The surface this nanobody covers is a patchwork of loops with a short stretch of helix, where exposed hydrophobic side chains lie among charged groups and accessible backbone. It belongs to a Knr4/Smi1-like domain-containing protein from Pseudomonas.

Target sequence: MDFEIFERLIDDARQRQPIWFELETDQPPNASQIQHAQQQLNCLLPDDYLRFISRHGGGFFALGTVYSLDPDSSLNLVQLNQQYAALRGQHVLFSDNGCGDLYGFAIRDGRCLPRVSIYRHDDERWSSFAPADFLQFLLAHCVNYQERT

Starting nanobody: QVQLVESGGGLVQAGGSLKVSCAASGRTFSINSMAWFRQAPGKEREFVSGILANGAARYADSVKGRFTISRDNTKNTVSLQMDSLKPEDTAVYYCAASVTSGGAFFLGDAQDYWGQGTQVTVSS

A model of the two together, with the target as the first chain:
Amino acid sequence: MDFEIFERLIDDARQRQPIWFELETDQPPNASQIQHAQQQLNCLLPDDYLRFISRHGGGFFALGTVYSLDPDSSLNLVQLNQQYAALRGQHVLFSDNGCGDLYGFAIRDGRCLPRVSIYRHDDERWSSFAPADFLQFLLAHCVNYQERT
Amino acid sequence: QVQLVESGGGLVQAGGSLKVSCAASGRTFSINSMAWFRQAPGKEREFVSGILANGAARYADSVKGRFTISRDNTKNTVSLQMDSLKPEDTAVYYCAASVTSGGAFFLGDAQDYWGQGTQVTVSS
Repeated sequence: MDFEIFERLIDDARQRQPIWFELETDQPPNASQIQHAQQQLNCLLPDDYLRFISRHGGGFFALGTVYSLDPDSSLNLVQLNQQYAALRGQHVLFSDNGCGDLYGFAIRDGRCLPRVSIYRHDDERWSSFAPADFLQFLLAHCVNYQERT
Repeated sequence: QVQLVESGGGLVQAGGSLKVSCAASGRTFSINSMAWFRQAPGKEREFVSGILANGAARYADSVKGRFTISRDNTKNTVSLQMDSLKPEDTAVYYCAASVTSGGAFFLGDAQDYWGQGTQVTVSS
């Protein structure tokens, strides 16, 4: 999806539900930190992911999480990909649902594909996810919280 | 079902320390996040601290730097080490857990399970 459209939808969510954005986000990375992260992963990260964390920081984001490139964060993408190395296969992990499932970008020819894949813990395998667009994924999983009674 | 049982509350002098713990039992493999909330008499329940299964944690501004949350996934326990306690920290402390996306652990309405609470009293 268009990044400018995504930004308008996030701004609308902030106005309508400011409490969703009360947790402090991670520090946005600089260019050197992006380069070092991609060197450690031996892989180029997707452009929409890099635009997102450069604008929003990552870490905790509204109702969800997005692994960041902040070296001081417990939600650091490189650290978590090392921690979960046995499960990642040919993917870079960028989020999880907290129930054992992992979200990742499949790697091809040293580049992340710009599509969301999921590792489901009950199937113990990677598969396609819908929505596959990274920014649409964020809208569905970070700002589409449903109230519980 | 998941059951949460808090322990470790009590009376402590201002400036002192206390550790509260929460043990989860039942279908604990589905728990994404665990959190502490507190409620003082006549006040609304408020978020204190939360932690994901991967160890990522956040704190309310009022306790940041004084409280430390930790999680033992092998024992399905979460603990809150409370240092430099103030009379304003006096409250019933509740453990909560969510099986959904854990990013929302700061919202009371996002919790699927609650403990019965443990009293913490800080005397001046």

All structures and binding outcomes here are computed, not measured. Numbering runs sequentially along each chain and follows no antibody scheme.

At the start, the binder's CDR2 covers the target's F60 and L75, while CDR3 lies across the target's I19, W20, L23, F60 and L63. Binder K64 and D112 form salt bridges with target E24 and R148. Every substitution is made in the binder, and each variant is compared with the template, the best design so far.

Does a variant with A56->Y and A104->T gain or lose affinity? It is predicted to lose a great deal. In the template, A56 of CDR2 rests on the target's F60 and L75, and A104 of CDR3 touches target L63 and shares a backbone hydrogen bond with it. The variant has no reliable docked position. Both replacements are bulkier, so crowding is plausible, but this pair cannot tell us where.

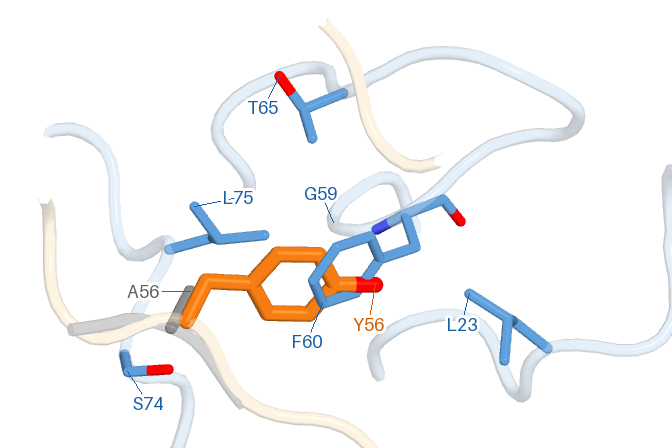
A56->Y is overlaid on the template's pose near target F60 and L75, with the old side chain gray, the new one orange and target residues blue. The close-ups each come from a single predicted structure, whose polar contacts are dashed; some don't hold up in repeat predictions, and the text doesn't count them.

Does A56->Y lose affinity on its own? Yes, the predicted loss is again large, and the complex remains uncertain. The tyrosine is therefore enough to do the damage in this template. A ring needs much more room than alanine's methyl group and may not find it between the target's F60 and L75 and the binder's own neighboring residues.

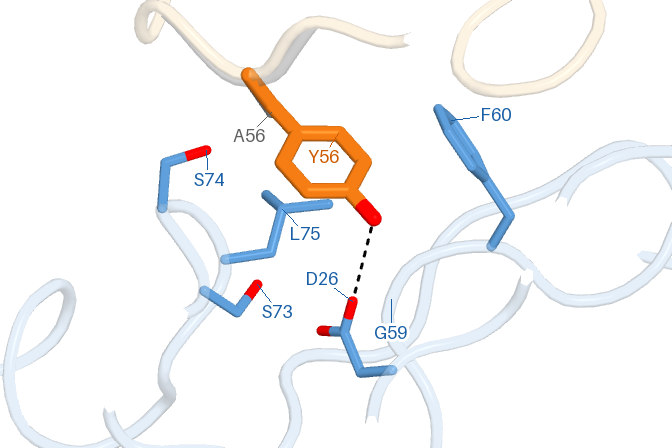
A56->Y is shown near target D26, F60 and L75.

Is binding increased, decreased or unchanged by D109->H with A110->S? It is sharply decreased in the prediction. Both CDR3 residues only graze the target's R148 in the template, and the variant cannot be placed with confidence. Removing a negative charge near an arginine could matter, but such faint contacts do not explain so large a drop.

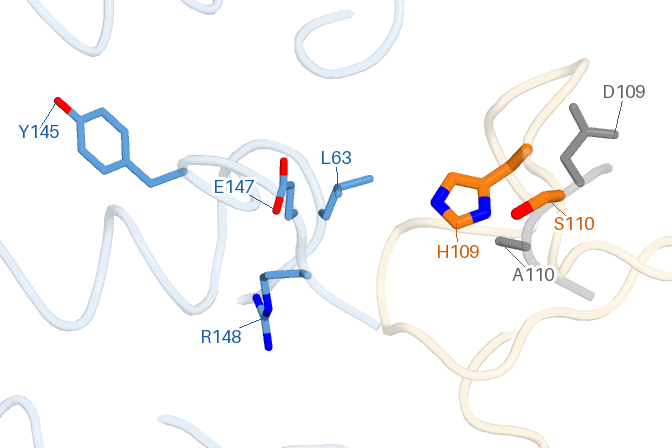
D109->H and A110->S are shown near target Y145, E147 and R148.

Suppose we introduce A56->Y together with R58->G: what happens to binding? Predicted binding increases greatly, and this variant becomes the template. R58 of CDR2 lay against the target's L23 and F60, hydrogen-bonded to the backbone of E24 and formed a salt bridge with D26. Glycine gives up nearly all of that.

In exchange, the binder's Y56 nestles against target D26, G59, F60 and L75. It hydrogen-bonds to D26 and the backbone of F60, while its own backbone bonds to target S74. Binder N54 also gains a hydrogen bond to the S74 backbone, although binder L52 leaves F60. Since tyrosine fares badly with arginine present, the likely explanation is that the two compete for the space near D26 and F60.

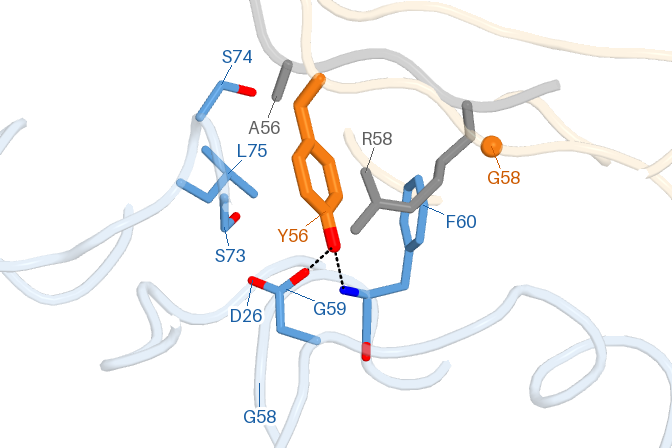
A56->Y and R58->G are shown near target D26, G59, F60, S74 and L75.

Does a variant with G58->T, S101->G and F106->L outperform the new template? No, it is predicted to fall far short, with no dependable pose. The binder's G58 skimmed target L23 and F60, its S101 skimmed L63, and its F106 pressed against I19, W20 and L23. A branched threonine might take back the room that Y56 seems to need, but the three effects cannot be separated here.

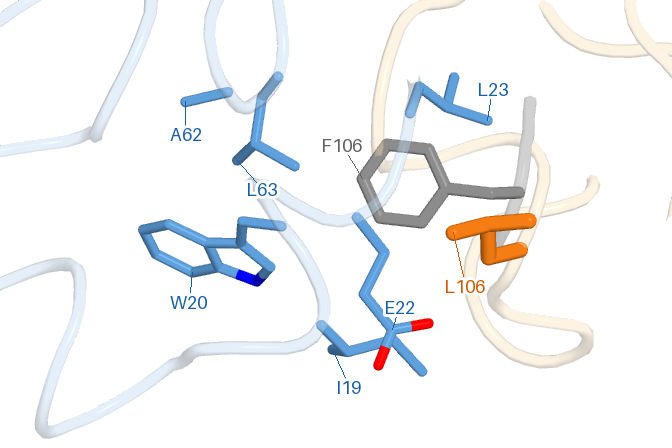
F106->L is shown near target I19, W20, L23 and L63.

Does the variant carrying G103->L and A110->R gain or lose affinity? The models indicate a heavy loss and leave the binding mode unresolved. G103 of CDR3 lies lightly along the target's L23, F60 and the stretch from A62 to T65, while binder A110 has no lasting contact. Leucine may be too large for that close approach, and arginine brings positive charge toward target R148. Either could contribute.

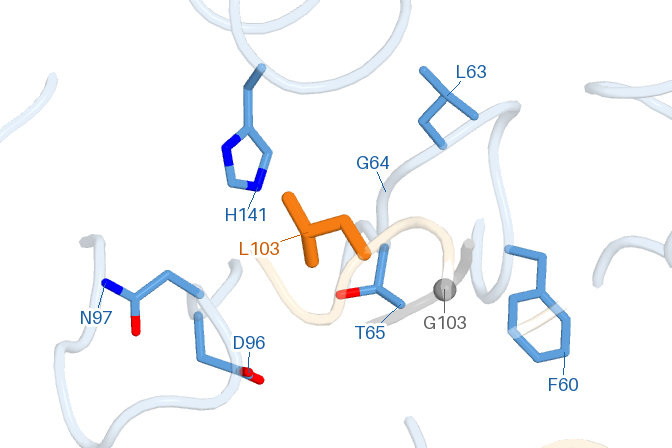
G103->L is shown near target F60, L63, G64 and T65.

Does Q111->L cost affinity? No, predicted affinity improves, and L111 joins the template. Neither glutamine nor leucine at this CDR3 position touches the target consistently, so contacts do not explain the gain. An effect on the loop's shape is one possibility.

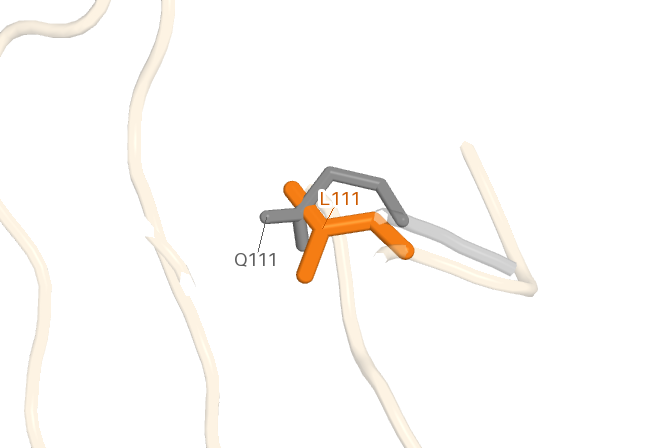
Q111->L is shown with no target residue close enough to be drawn.

How would you classify the effect of Y56->R on binding? It is a large predicted decrease. The arginine looks well connected: it forms a salt bridge with target D26, hydrogen-bonds to S73 and the backbone of E24, and still touches F60 and L75. However, it lacks tyrosine's fit against G59 and its bond to the F60 backbone. A rigid ring apparently suits this site better than a flexible, charged chain that is costly to strip of water.

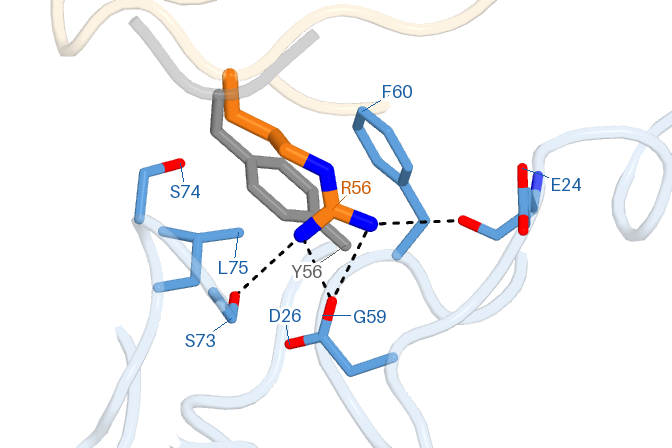
Y56->R is shown near target E24, D26, F60, S73 and L75.

What happens if we introduce N54->F and Y59->F? Computed binding decreases. In CDR2, position 54 trades its hydrogen bond to the backbone of target S74 for contact with target Y84, while position 59 only brushes target L23 with either ring. Binder F106 also loses touch with target L63. The missing hydrogen bond is a reasonable suspect, though neither substitution is tested alone.

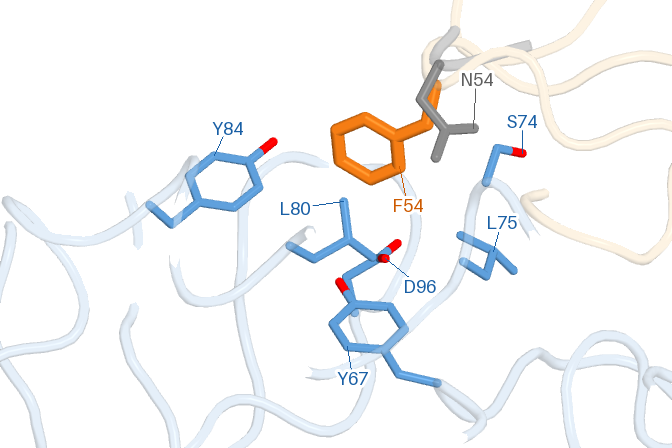
N54->F is shown near target S74, L75 and Y84.

Is it fair to say that Y56->F with A110->M beats the template? No, it is predicted to do far worse, and no convincing complex emerges. Phenylalanine keeps the ring but lacks the hydroxyl that lets tyrosine hydrogen-bond near target D26 and the F60 backbone. That suggests the hydroxyl matters, although methionine also adds bulk where binder A110 just reaches target Y145.

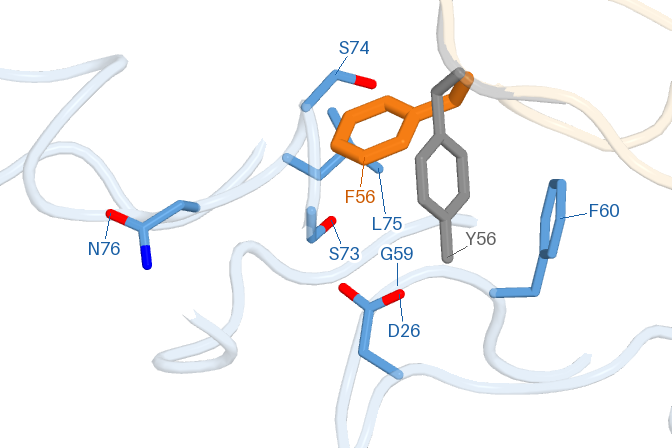
Y56->F is overlaid on the template's pose near target D26, G59, F60 and L75.

Does G103->S gain or lose affinity? Neither; predicted affinity is about the same, and the template keeps glycine. Where glycine made only glancing contacts, serine sits against target G64 and hydrogen-bonds to the backbone of L63 and G64. Binder L107 also picks up target W20. The new bonds may simply replace ones these groups would otherwise make with water.

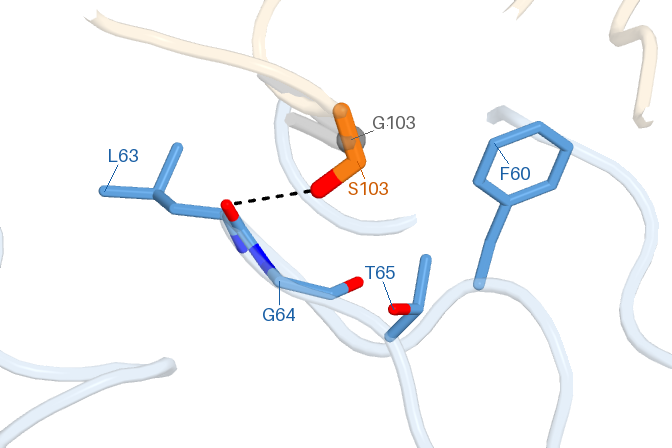
G103->S is shown near target F60, L63, G64 and T65.

Does the variant with N54->V, F105->L and F106->M lose affinity? Yes, by a wide predicted margin, and its placement is unreliable. Valine cannot make the side-chain hydrogen bond from binder N54 to the target's S74 backbone. CDR3 also gives up the F105 ring on target F60 and the F106 ring on target W20, L23 and L63. With several supports altered at once, none can be singled out.

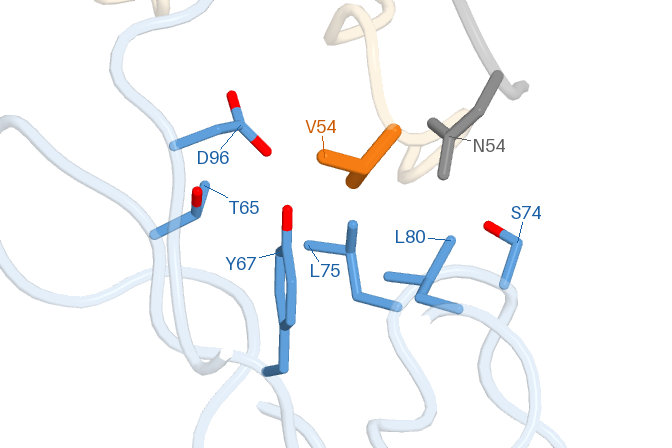
N54->V is overlaid on the template's pose near target S74 and L75.

Does Y56->A increase binding, decrease it or leave it unchanged? It decreases predicted binding. Alanine still touches target F60 and L75 but loses D26, G59 and tyrosine's hydrogen bonds. The binder's N54 bond to S74 and F106 contact with L63 disappear too. New contacts from binder N32, L52 and L107 to target C99, F60 and I19, respectively, do not compensate. Tyrosine therefore contributes in its own right once position 58 is glycine.

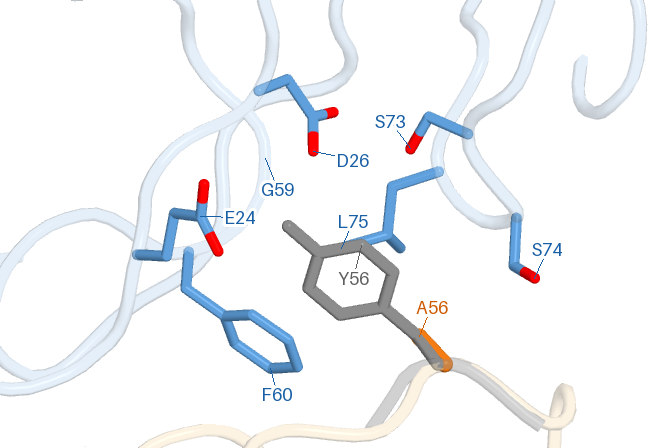
Y56->A is shown near target D26, G59, F60 and L75.

If we introduce N32->H, Y56->M and A110->Y, what becomes of binding? It drops steeply in the models, which settle on no trustworthy pose. In the template, N32 of CDR1 touches target G98 and hydrogen-bonds to its backbone, and binder A110 grazes target Y145. Methionine offers neither the ring nor the hydroxyl of Y56, a likely cost, but the other two substitutions may share the blame.

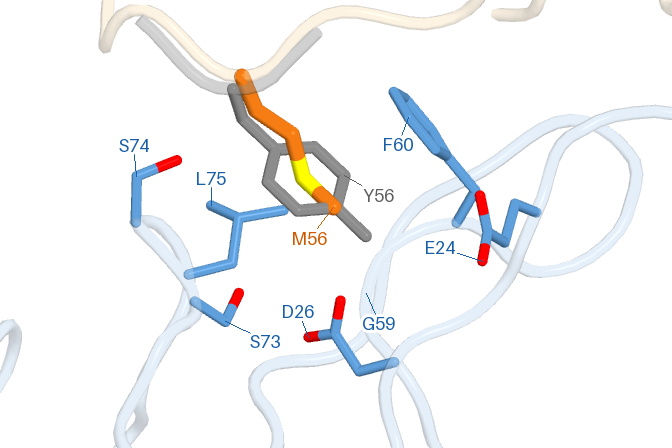
Y56->M is shown near target D26, G59, F60 and L75.

Does combining N54->F, A104->S and F106->Y outperform the template? No, the predicted result is far poorer, with the docking left in doubt. Binder N54 again loses its means of bonding to target S74. The other two substitutions add hydroxyls where A104 meets target L63 and F106 meets W20, L23 and L63. Polar groups may sit badly on this oily patch, though their effect is not isolated.

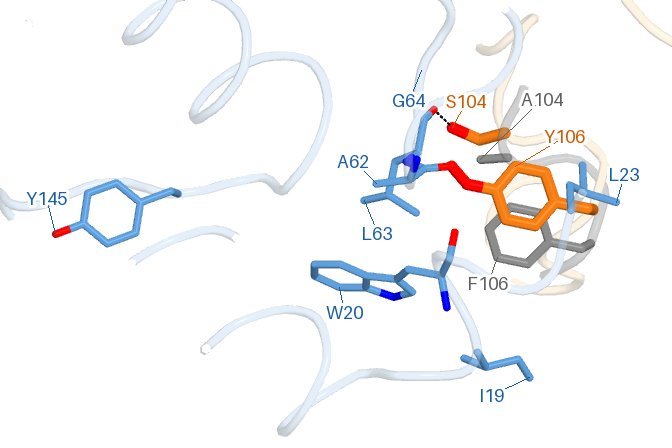
F106->Y and A104->S are shown near target I19, W20, L23 and L63.

Does G103->A gain affinity or lose it? Neither; computed affinity holds roughly level, so glycine stays. The added methyl group meets target G64, and binder L107 gains contact with target W20, much as with serine. This position seems to accept a small side chain without rewarding it.

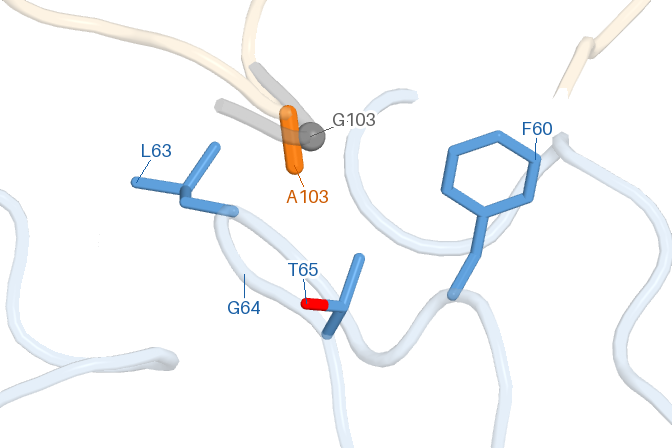
G103->A is shown near target F60, L63, G64 and T65.

Does the variant with V99->R, S101->G and F106->L lose affinity? No, it is predicted to gain, and it becomes the template. Position 99 only brushes target G98 and C99 before and after. Binder G101 forms a backbone-to-backbone hydrogen bond with target N97, where serine had no steady contact. Binder L106 lies against target I19 and L23, in place of phenylalanine's W20, L23 and L63.

Elsewhere in CDR3, G103 gains a backbone bond to target L63, L107 reaches W20 and A110 meets Y145, while A104 loses its packing against L63. The loop seems to reseat itself, perhaps helped by glycine's flexibility, but the credit belongs to the set. S101->G and F106->L also appeared in the poor variant with G58->T. That casts suspicion on the threonine, although positions 99 and 111 differ as well.

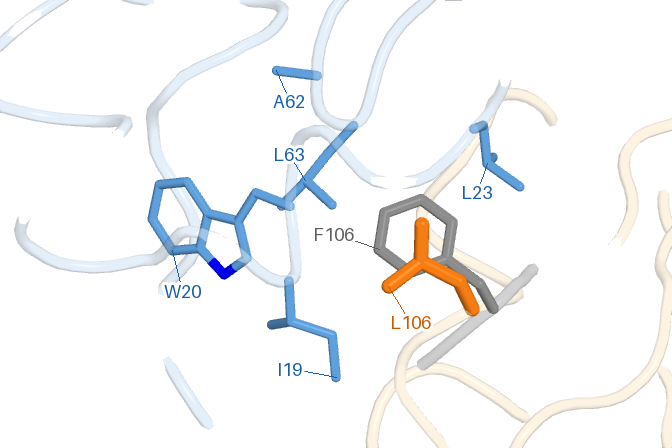
F106->L is shown near target I19, W20, L23 and L63.

This last template is the best design overall, carrying A56->Y, R58->G, V99->R, S101->G, F106->L and Q111->L. It is predicted to bind far better than the starting nanobody, with a confidently modelled interface.

Final nanobody: QVQLVESGGGLVQAGGSLKVSCAASGRTFSINSMAWFRQAPGKEREFVSGILANGYAGYADSVKGRFTISRDNTKNTVSLQMDSLKPEDTAVYYCAASRTGGGAFLLGDALDYWGQGTQVTVSS

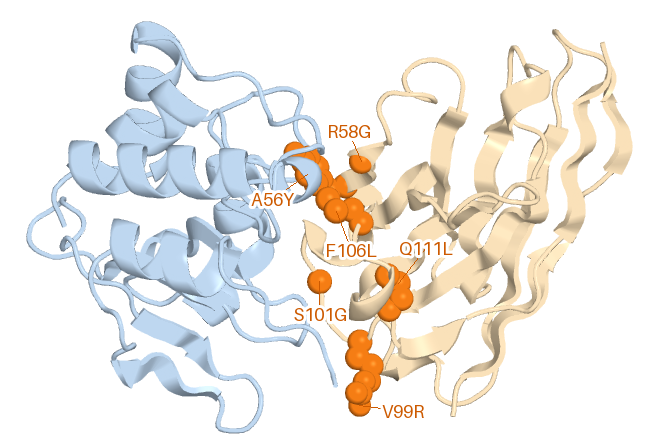
The whole final complex shows the target in pale blue, the binder in pale orange and the side chains that differ from the start as orange spheres.

For this target, the predictions most clearly favor tyrosine at binder position 56, paired with glycine at 58, so that a ring can cover target F60 and L75 while bonding to D26 and the F60 backbone. The best models also keep asparagines at binder positions 32 and 54, bonding to the backbone of target G98 and S74, and the salt bridges from binder K64 and D112 to target E24 and R148.

In CDR3, the predictions favor small residues at 101, 103 and 104, whose backbone bonds to target N97 and L63. Hydrophobic side chains at binder positions 105 to 107 then cover the target's I19, W20, L23, F60, L63 and Y145. Leucine at binder position 111 is favored without any steady contact.

The models argue against combining Y56 with R58, and against exchanging that tyrosine for arginine or alanine. More tentatively, because these changes come only in combinations, they discourage hydrophobic replacements for N54, bulk at 103 or 110, and hydroxyl-bearing residues at 104 or 106. An added hydrogen bond or salt bridge does not by itself ensure better predicted binding on this surface.